# Tuning a minibinder against prefoldin subunit 5

The starting design is a 65-residue minibinder with three helices and two strands, one of which pairs with the target through backbone hydrogen bonds. That target is prefoldin subunit 5 from Oligohymenophorea.

Target sequence: MSQQQEEQKAIPLDKLTPQQLLQIKKQIEEEVQQLTQSLSQFRIANSKYEESKIILKKLDQTPKDNDLLVPITASLYVPGRLINPQSVMIDYGTGYFVERNTEQGSQFCDRKLQLLKESQDKLTNIINQKKQFMDKLNIELQKRVMQVQQIQQQMQQQKK

Starting binder: GPPSSRRYRKRVFIVIGLDLFAEIEVTERSARLILAVVRRKARSRDPDRRYYRRFLRLIRRVARR

Structure prediction before any mutation:
């Protein structure tokens, strides 16, 4: 990935054919689209962990044995009792579940949010670099279109 | 006398956030309903299918204790 990206940036654009320029442009556009979709998924996960922290704060203020209606689907609720709102079960992945208190739960969310921010920042930088390279490709392609138009105008004037 | 409280005899976990679950008491009927919904979602093309599979694993692990 990084080696291929650096080699593309090192290639002088004025020495490529218009067909080569179009192929590189299409590849970069596809890469930007995929990276943008990944960034969107990171932002969704970020929002979900922020919501989880809000819920943990509410649980910290909730008395023991609190009655509630639990949504199990969008339209289906069951009545229940929250046994110990200050105790949560965290899924650390790969089927590893650990019981934690609400402060430890919030710290877990904070660690996930920090990892997400780092990933989002890296991905944004990569996307911006690819967009800047695509701007250079578009400028070179526009130059080639203008060159063809000048030749065609000259041929029209000769043919009278 | 007063209406019986819902006979909360079963303990189950519910989703309260991303990767977060809380323990509630519910009726036996509600516990079976929750488990049936989680099983269905874990087998479907639901976008969060992987999440429901891990949720199902949590329920089974707690039930063994």
């Amino acid at each position: 990935m990084s080696q291929q990206q650096e080699e593309q940036k090192a290639i002088p654009l004025d020495k490529l054919t218009p067909q080569q320029l179009l192929q590189i442009k299409k590849q970069i556009e596809e890469e930007v689209q995929q990276l943008t979709q990944s960034l969107s998924q990171f932002r969704i996960a970020n929002s979900k962990y922020e919501e989880s922290k809000i819920i943990l704060k509410k649980l910290d203020q909730t008395p023991k044995d609190n009655d509630l209606l639990v949504p199990i689907t969008a339209s289906l609720y069951v009545p229940g009792r929250l046994i110990n709102p200050q105790s949560v079960m965290i899924d650390y992945g790969t089927g590893y579940f650990v019981e934690r208190n609400t402060e430890q739960g919030s710290q877990f969310c904070d660690r996930k949010l920090q990892l997400l921010k780092e990933s989002q920042d890296k991905l944004t930088n990569i996307i911006n670099q690819k967009k800047q390279f695509m701007d250079k490709l578009n400028i070179e392609l526009q130059k080639r279109v203008m060159q063809v138009q000048q030749i065609q105008q000259q041929m029209q004037q000769q043919k009278k | 006398g007063p209406p019986s409280s819902r006979r909360y005899r079963k303990r189950v976990f519910i989703v309260i956030g991303l990767d977060l679950f809380a323990e509630i008491e519910v009726t036996e009927r509600s516990a079976r309903l929750i488990l049936a919904v989680v099983r269905r979602k874990a087998r479907s093309r639901d976008p969060d299918r992987r999440y429901y599979r891990r949720f199902l694993r949590l329920i089974r692990r707690v039930a063994r204790r």

Binder Asp19, Phe21, Glu23 and Glu25 form those bonds with target Asp91, Met89, Ile83 and Arg81, respectively. Between them, binder Leu20 rests against target Leu56 and Ile90, and binder Ile24 against Val70, Arg81 and Leu82. On the flanks, the binder's second helix covers target Ile72, Leu76 and Val78, while its third reaches Met89 and Phe97.

All structures and binding changes here are computational predictions rather than measurements. Each candidate is built from and compared with the reference, meaning the best design so far.

## Candidate 1: Arg6→Pro + Arg64→Ala

Arg6→Pro + Arg64→Ala leaves predicted binding essentially unchanged. Binder Arg6, in the first helix, leans on target Pro79, and proline gives that up, suggesting the contact is dispensable. Position 64 has no lasting contact either way. The starting design remains the reference.

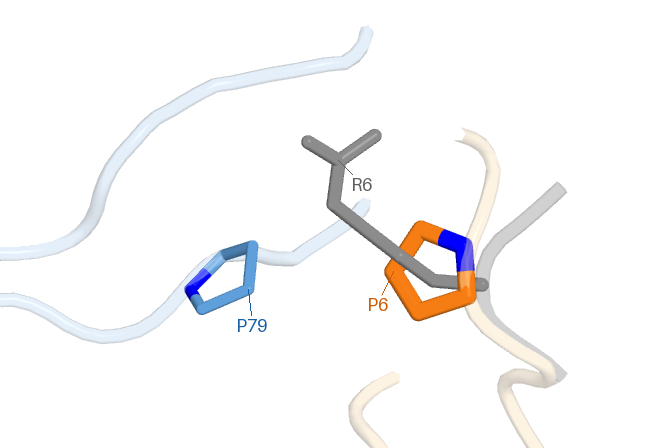
Arg6→Pro beside target Pro79, with the old side chain gray, the new one orange and target residues blue. Dashes in these pictures mark polar contacts in a single prediction; the text counts only contacts that most of the models share.

## Candidate 2: Asp19→Val + Ile34→Tyr + Lys41→Tyr

With Asp19→Val + Ile34→Tyr + Lys41→Tyr, predicted affinity decreases. In the loop between the binder's strands, Val19 keeps the backbone bond to target Asp91 but loses the hydrogen bond to Tyr49. On the second helix, Tyr34 holds target Ile72 but releases Val78, while Tyr41 settles against Thr73. A bulky ring may suit that aliphatic patch poorly, though no swap is isolated.

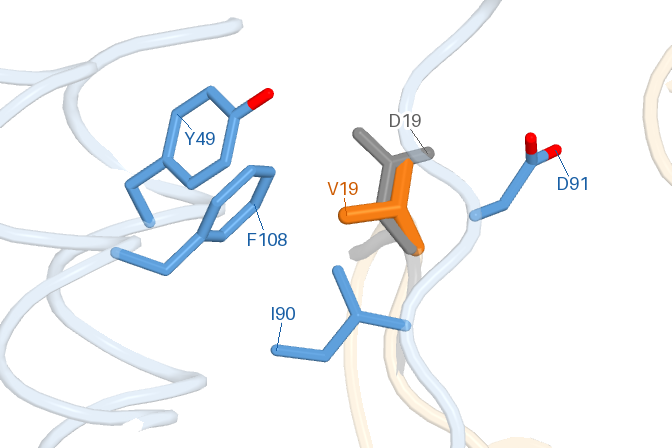
Asp19→Val among target Tyr49, Ile90, Asp91 and Phe108.

## Candidate 3: Leu20→Tyr + Glu23→Phe + Leu58→Ala

Leu20→Tyr + Glu23→Phe + Leu58→Ala is predicted to destabilize the complex. Binder Tyr20 adds a hydrogen bond to the backbone of target Ser52, but Phe23 no longer pairs with target Ile83, and the short Ala58 misses Met89. The whole binder shifts, taking its Tyr8 off target Pro79, Gly80 and Arg81. New contacts along the helices apparently fail to compensate.

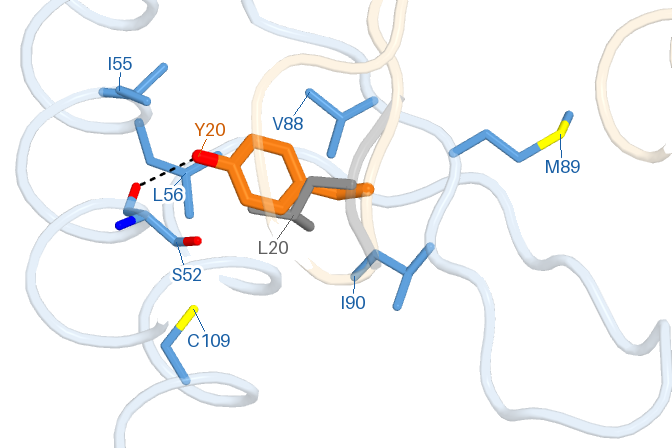
Leu20→Tyr with target residues including Ser52, Leu56 and Ile90.

## Candidate 4: Ser5→Asp + Glu23→Lys + Leu58→Phe

Predicted binding is weaker for Ser5→Asp + Glu23→Lys + Leu58→Phe. Binder Lys23 only grazes the target and loses the backbone bond to Ile83. Phe58 keeps target Phe97 but not Met89, and Asp5 makes no lasting contact. The same losses at positions 23 and 58 appear in the previous candidate, so either could be responsible.

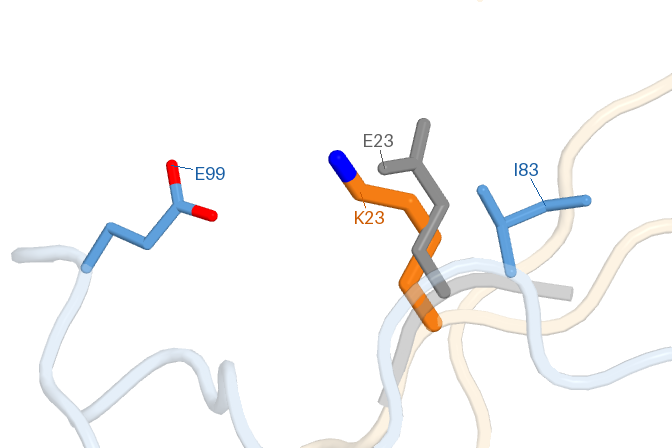
Glu23→Lys near target Ile83 and Glu99.

## Candidate 5: Glu23→Asn + Arg54→Tyr

Glu23→Asn + Arg54→Tyr decreases predicted affinity. Tyr54, on the binder's third helix, gains a hydrogen bond to target Asp91, but Asn23 loses both pairing and packing with target Ile83. Contacts with target Leu76, Pro79 and Val88 also disappear. Asparagine is a relatively poor strand former, which may loosen this end of the pairing.

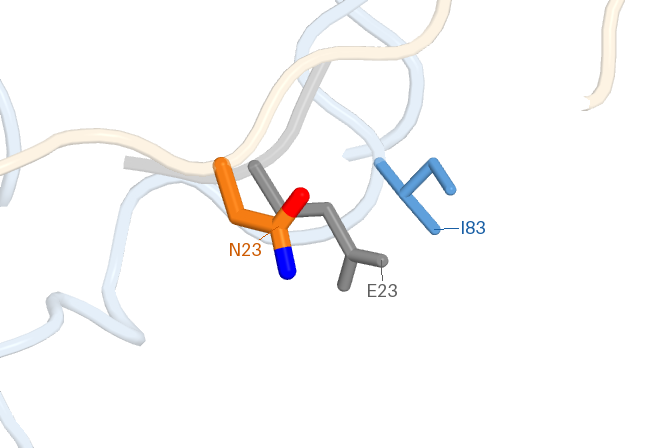
Glu23→Asn next to target Ile83.

## Candidate 6: Phe13→Val + Asp19→Met + Arg54→His + Leu58→Ser

For Phe13→Val + Asp19→Met + Arg54→His + Leu58→Ser, predicted binding is weaker. The binder cannot be placed reliably, so its new contacts are unknown. In the reference, binder Phe13 and Leu58 both cover target Met89, and shrinking them together plausibly removes useful hydrophobic surface.

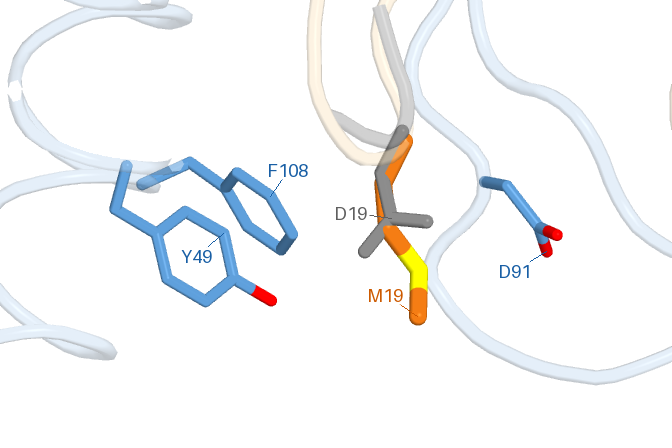
Asp19→Met with target Tyr49, Asp91 and Phe108.

## Candidate 7: Ile16→Lys + Ile24→Glu + Ser30→Ala + Val37→Ala

Ile16→Lys + Ile24→Glu + Ser30→Ala + Val37→Ala is predicted to destabilize the complex severely. No trustworthy bound arrangement emerges, leaving only the old contacts to reason from. Binder Ile16 lies against target Val88, and Ile24 against Val70 and Leu82, where burying charges would probably be costly. The alanines also trim side chains that meet target Val78 and Ile72.

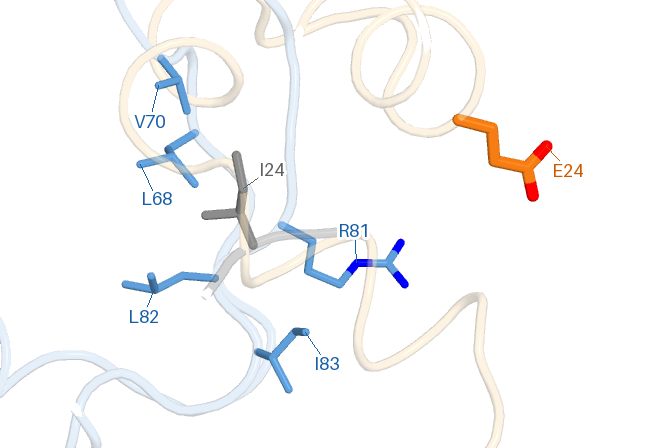
Ile24→Glu laid onto the reference pose, near target Val70, Arg81 and Leu82.

## Candidate 8: Asp19→Gly + Phe55→Tyr

With Asp19→Gly + Phe55→Tyr, predicted affinity increases. Binder Gly19 gives up contacts with target Tyr49 and Phe108, but keeps the backbone bond to Asp91 without holding a negative charge beside it. Valine and methionine also remove that charge in candidates that fare worse, so glycine's flexibility in a turn may matter too. Binder Tyr55 only brushes target Phe97, though it could contribute. Both swaps enter the reference.

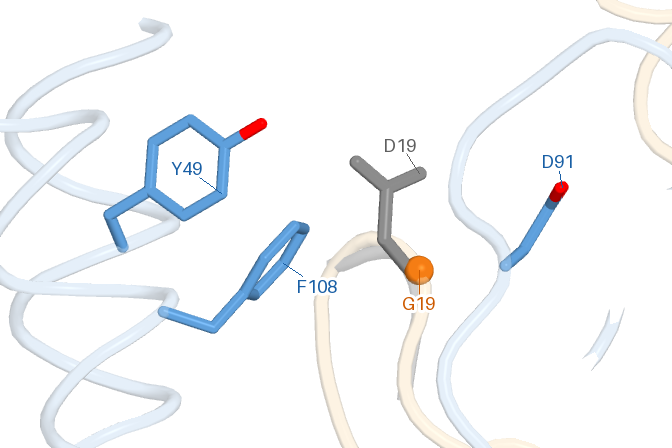
Asp19→Gly beside target Tyr49, Asp91 and Phe108.

## Candidate 9: Pro3→Val + Tyr8→Phe + Ile16→Val + Glu23→Leu

Pro3→Val + Tyr8→Phe + Ile16→Val + Glu23→Leu is predicted to stabilize the complex. Binder Leu23 preserves the backbone bond to target Ile83 and offers it a hydrophobic neighbor, plausibly a better match than glutamate. Val16 meets target Leu59 instead of Val88, and binder Leu20 gains target Phe108. Neither Val3 nor Phe8 holds a steady contact in this model. All four swaps carry forward, with the credit unresolved.

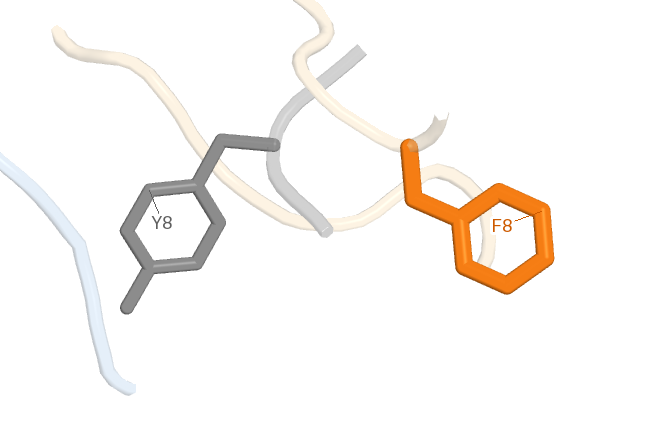
Tyr8→Phe with the old binder laid onto the new pose and no target residue close enough to draw.

## Candidate 10: Phe21→Leu + Ser30→Asn + Ile34→Val + Val37→Phe

Phe21→Leu + Ser30→Asn + Ile34→Val + Val37→Phe makes predicted binding weaker. Binder Leu21 retains its backbone bond to target Met89 but loses the packing against it. On the second helix, Asn30 still meets target Val78 and Phe37 still meets Ile72, yet Val34 hardly reaches Ile72 and Leu33 leaves Leu76. Several small packing losses may add up.

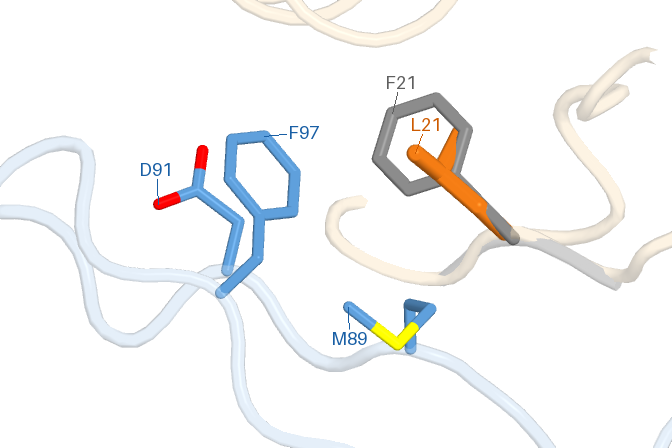
Phe21→Leu near target Met89, Asp91 and Phe97.

## Candidate 11: Ser5→Arg + Phe13→Tyr + Val15→Pro

Predicted binding is stronger with Ser5→Arg + Phe13→Tyr + Val15→Pro, which becomes the reference. The contacts do not explain why. In the binder's first strand, Tyr13 lies on target Met89 as phenylalanine does, and Pro15 has no regular partner. Binder Arg5 even brings a like charge near target Arg81. Proline might help preshape the hairpin, but that is speculation.

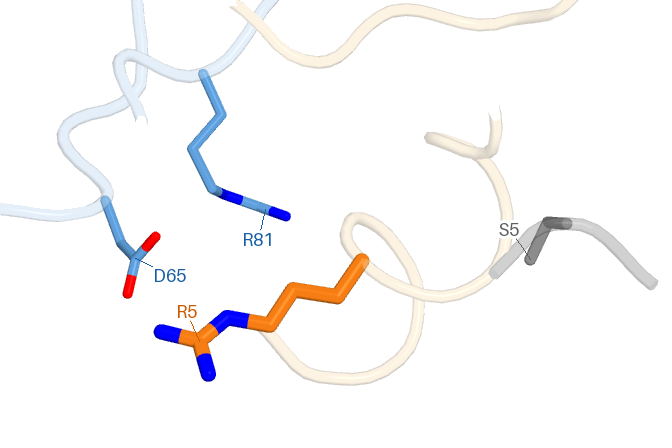
Ser5→Arg near target Asp65 and Arg81, with the old binder laid onto the new pose.

## Candidate 12: Arg7→Glu + Asp46→Gly

Predicted affinity holds about level after Arg7→Glu + Asp46→Gly. One swap reverses a charge in the binder's first helix and the other removes one from a loop. Neither position engages the target before or after, and the reference stays.

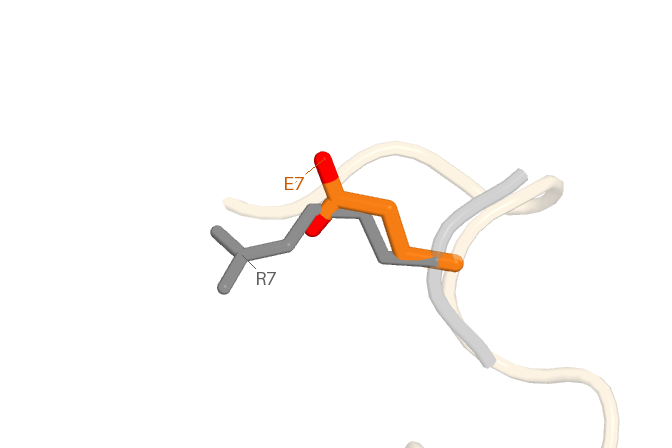
Arg7→Glu, with no target residue close enough to draw.

## Candidate 13: Ile59→Leu + Arg60→Glu + Arg65→Gln

Ile59→Leu + Arg60→Glu + Arg65→Gln makes no appreciable difference to predicted binding. These positions in the binder's last helix and tail form no persistent target contacts, which probably explains their tolerance. The swaps are not kept.

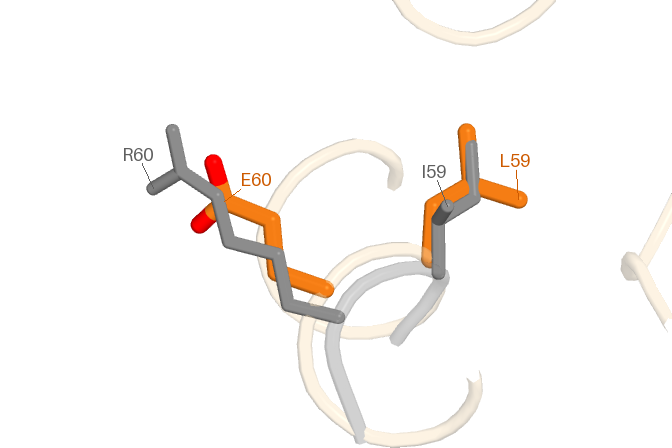
Ile59→Leu + Arg60→Glu, with no target residue within drawing range.

## Candidate 14: Gly1→Tyr + Arg54→Met

Gly1→Tyr + Arg54→Met is predicted to destabilize the complex. In the current reference, binder Arg54 forms a salt bridge with target Asp91 and lies along Thr94, Gly95 and Phe97. Methionine still touches Asp91 and Phe97, but loses the charge pairing and both loop contacts. That seems the likelier cause, since the terminal swap removes only a glancing contact with target Asp67.

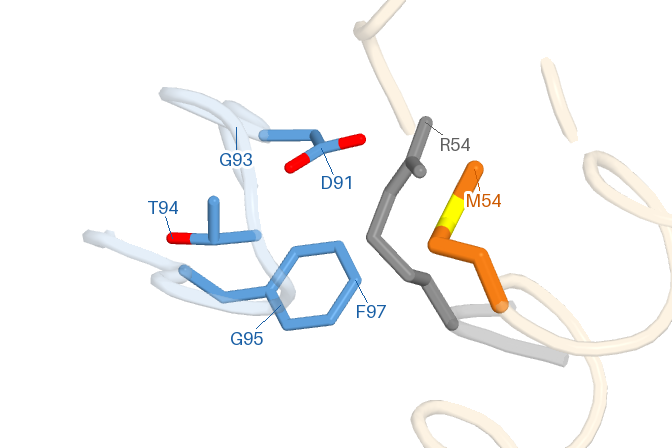
Arg54→Met with target Asp91, Gly93, Thr94, Gly95 and Phe97.

## Candidate 15: Val16→Pro + Leu18→Pro + Leu23→Lys + Asp46→Ser

With Val16→Pro + Leu18→Pro + Leu23→Lys + Asp46→Ser, predicted affinity decreases sharply. Binder Pro18 still rests on target Lys48 and Tyr49, but the backbone hydrogen bond to Ser52 is gone, consistent with proline lacking an amide hydrogen. Pro16 trades target Leu59 for Ile55, and two more prolines near binder Pro15 may strain the hairpin. Lys23 stays paired with target Ile83 this time, while Ser46 remains off the interface.

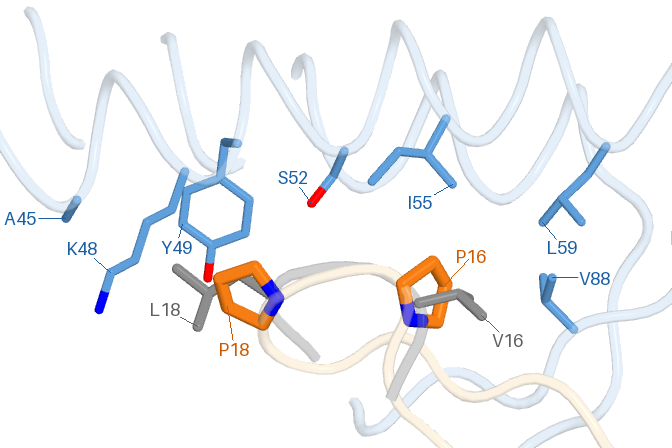
Val16→Pro + Leu18→Pro near target Lys48, Tyr49, Ser52, Ile55 and Leu59.

## Candidate 16: Phe8→Tyr + Phe21→Pro + Tyr51→Ala + Arg61→Ala

Predicted binding is much weaker for Phe8→Tyr + Phe21→Pro + Tyr51→Ala + Arg61→Ala. Binder Pro21 keeps a backbone bond to target Met89, but nearby Gly19 loses its bond to target Asp91, suggesting that proline distorts the paired strand. Binder Phe8 lies on target Pro79, Gly80 and Arg81 in this reference, and tyrosine does likewise. The alanines remove little direct contact.

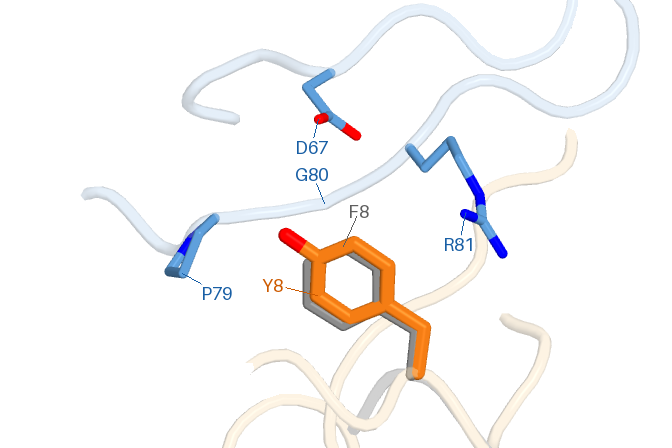
Phe8→Tyr beside target Asp67, Pro79, Gly80 and Arg81.

## Candidate 17: Phe8→Tyr + Val16→Pro + Arg60→Glu + Arg65→Gln

Phe8→Tyr + Val16→Pro + Arg60→Glu + Arg65→Gln decreases predicted affinity. The last two swaps appear harmless in candidate 13, which points toward the first two. Binder Tyr8 loses target Pro79, and binder Arg54 slips off Thr94. Pro16 touches both target Ile55 and Leu59, so any cost there probably comes from constraining the strand's backbone.

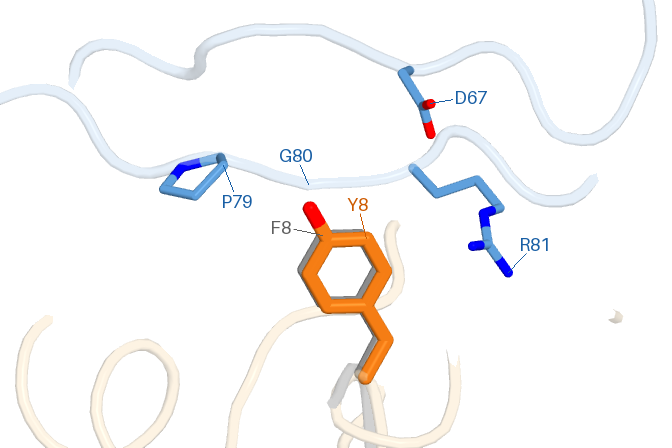
Phe8→Tyr with target Asp67, Pro79, Gly80 and Arg81.

## Candidate 18: Ser4→Lys + Tyr13→Ile + Gly19→Asn + Ile24→Phe

Ser4→Lys + Tyr13→Ile + Gly19→Asn + Ile24→Phe is predicted to destabilize the complex greatly. The contacts give little reason for so large a drop. Binder Asn19 regains target Tyr49 and Phe108, Phe24 adds Leu68, and Ile13 keeps Met89. The losses are binder Arg54's contact with target Thr94 and Ser4's faint one with Arg81. Perhaps the turn prefers glycine, or the ring crowds a site suited to isoleucine.

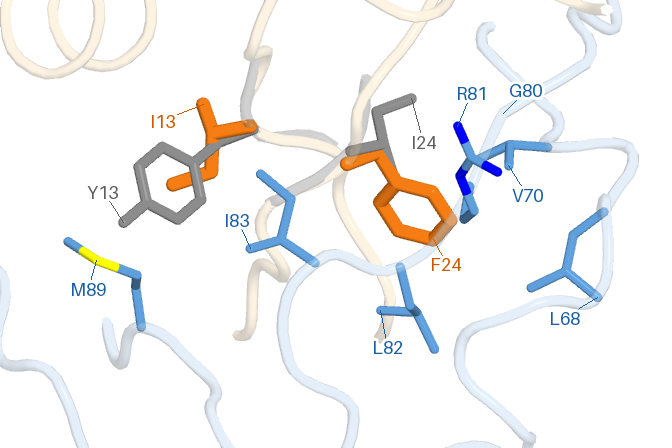
Tyr13→Ile + Ile24→Phe among target residues including Leu68, Val70, Leu82 and Met89.

## What this target wants from a binder

The best design is candidate 11, whose predicted binding is much stronger than the starting design's, with a confidently modelled interface. It carries Pro3→Val + Ser5→Arg + Tyr8→Phe + Phe13→Tyr + Val15→Pro + Ile16→Val + Asp19→Gly + Glu23→Leu + Phe55→Tyr.

Final binder: GPVSRRRFRKRVYIPVGLGLFALIEVTERSARLILAVVRRKARSRDPDRRYYRRYLRLIRRVARR

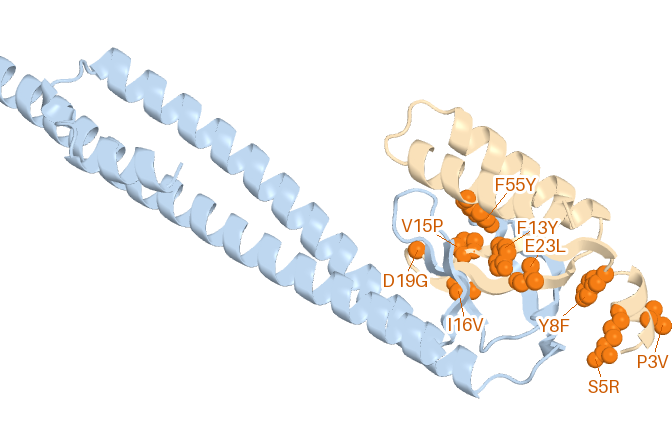
The final complex, with the target pale blue, the binder pale orange and changed side chains as orange spheres.

The predictions favor intact backbone pairing from binder positions 19, 21, 23 and 25 to target Asp91, Met89, Ile83 and Arg81. Hydrophobic binder side chains support it: Leu20 against target Leu56, Ile90 and Phe108, Phe21 against Phe97, Leu23 against Ile83, and Ile24 against Val70 and Leu82. At the binder's turn, the favored combination is a flexible Gly19 beside a Leu18 whose backbone bonds to target Ser52.

On the flanks, they favor an aromatic residue at binder position 13 and leucine at 58 around target Met89, aliphatic residues at 33, 34 and 37 over target Ile72, and arginine at 54 opposite target Asp91.

They disfavor combinations that put charges at binder positions 16 and 24, prolines at 16, 18 or 21, or aromatic rings in place of Leu20 or Ile24. Because the swaps come in groups, each single-position preference remains an inference.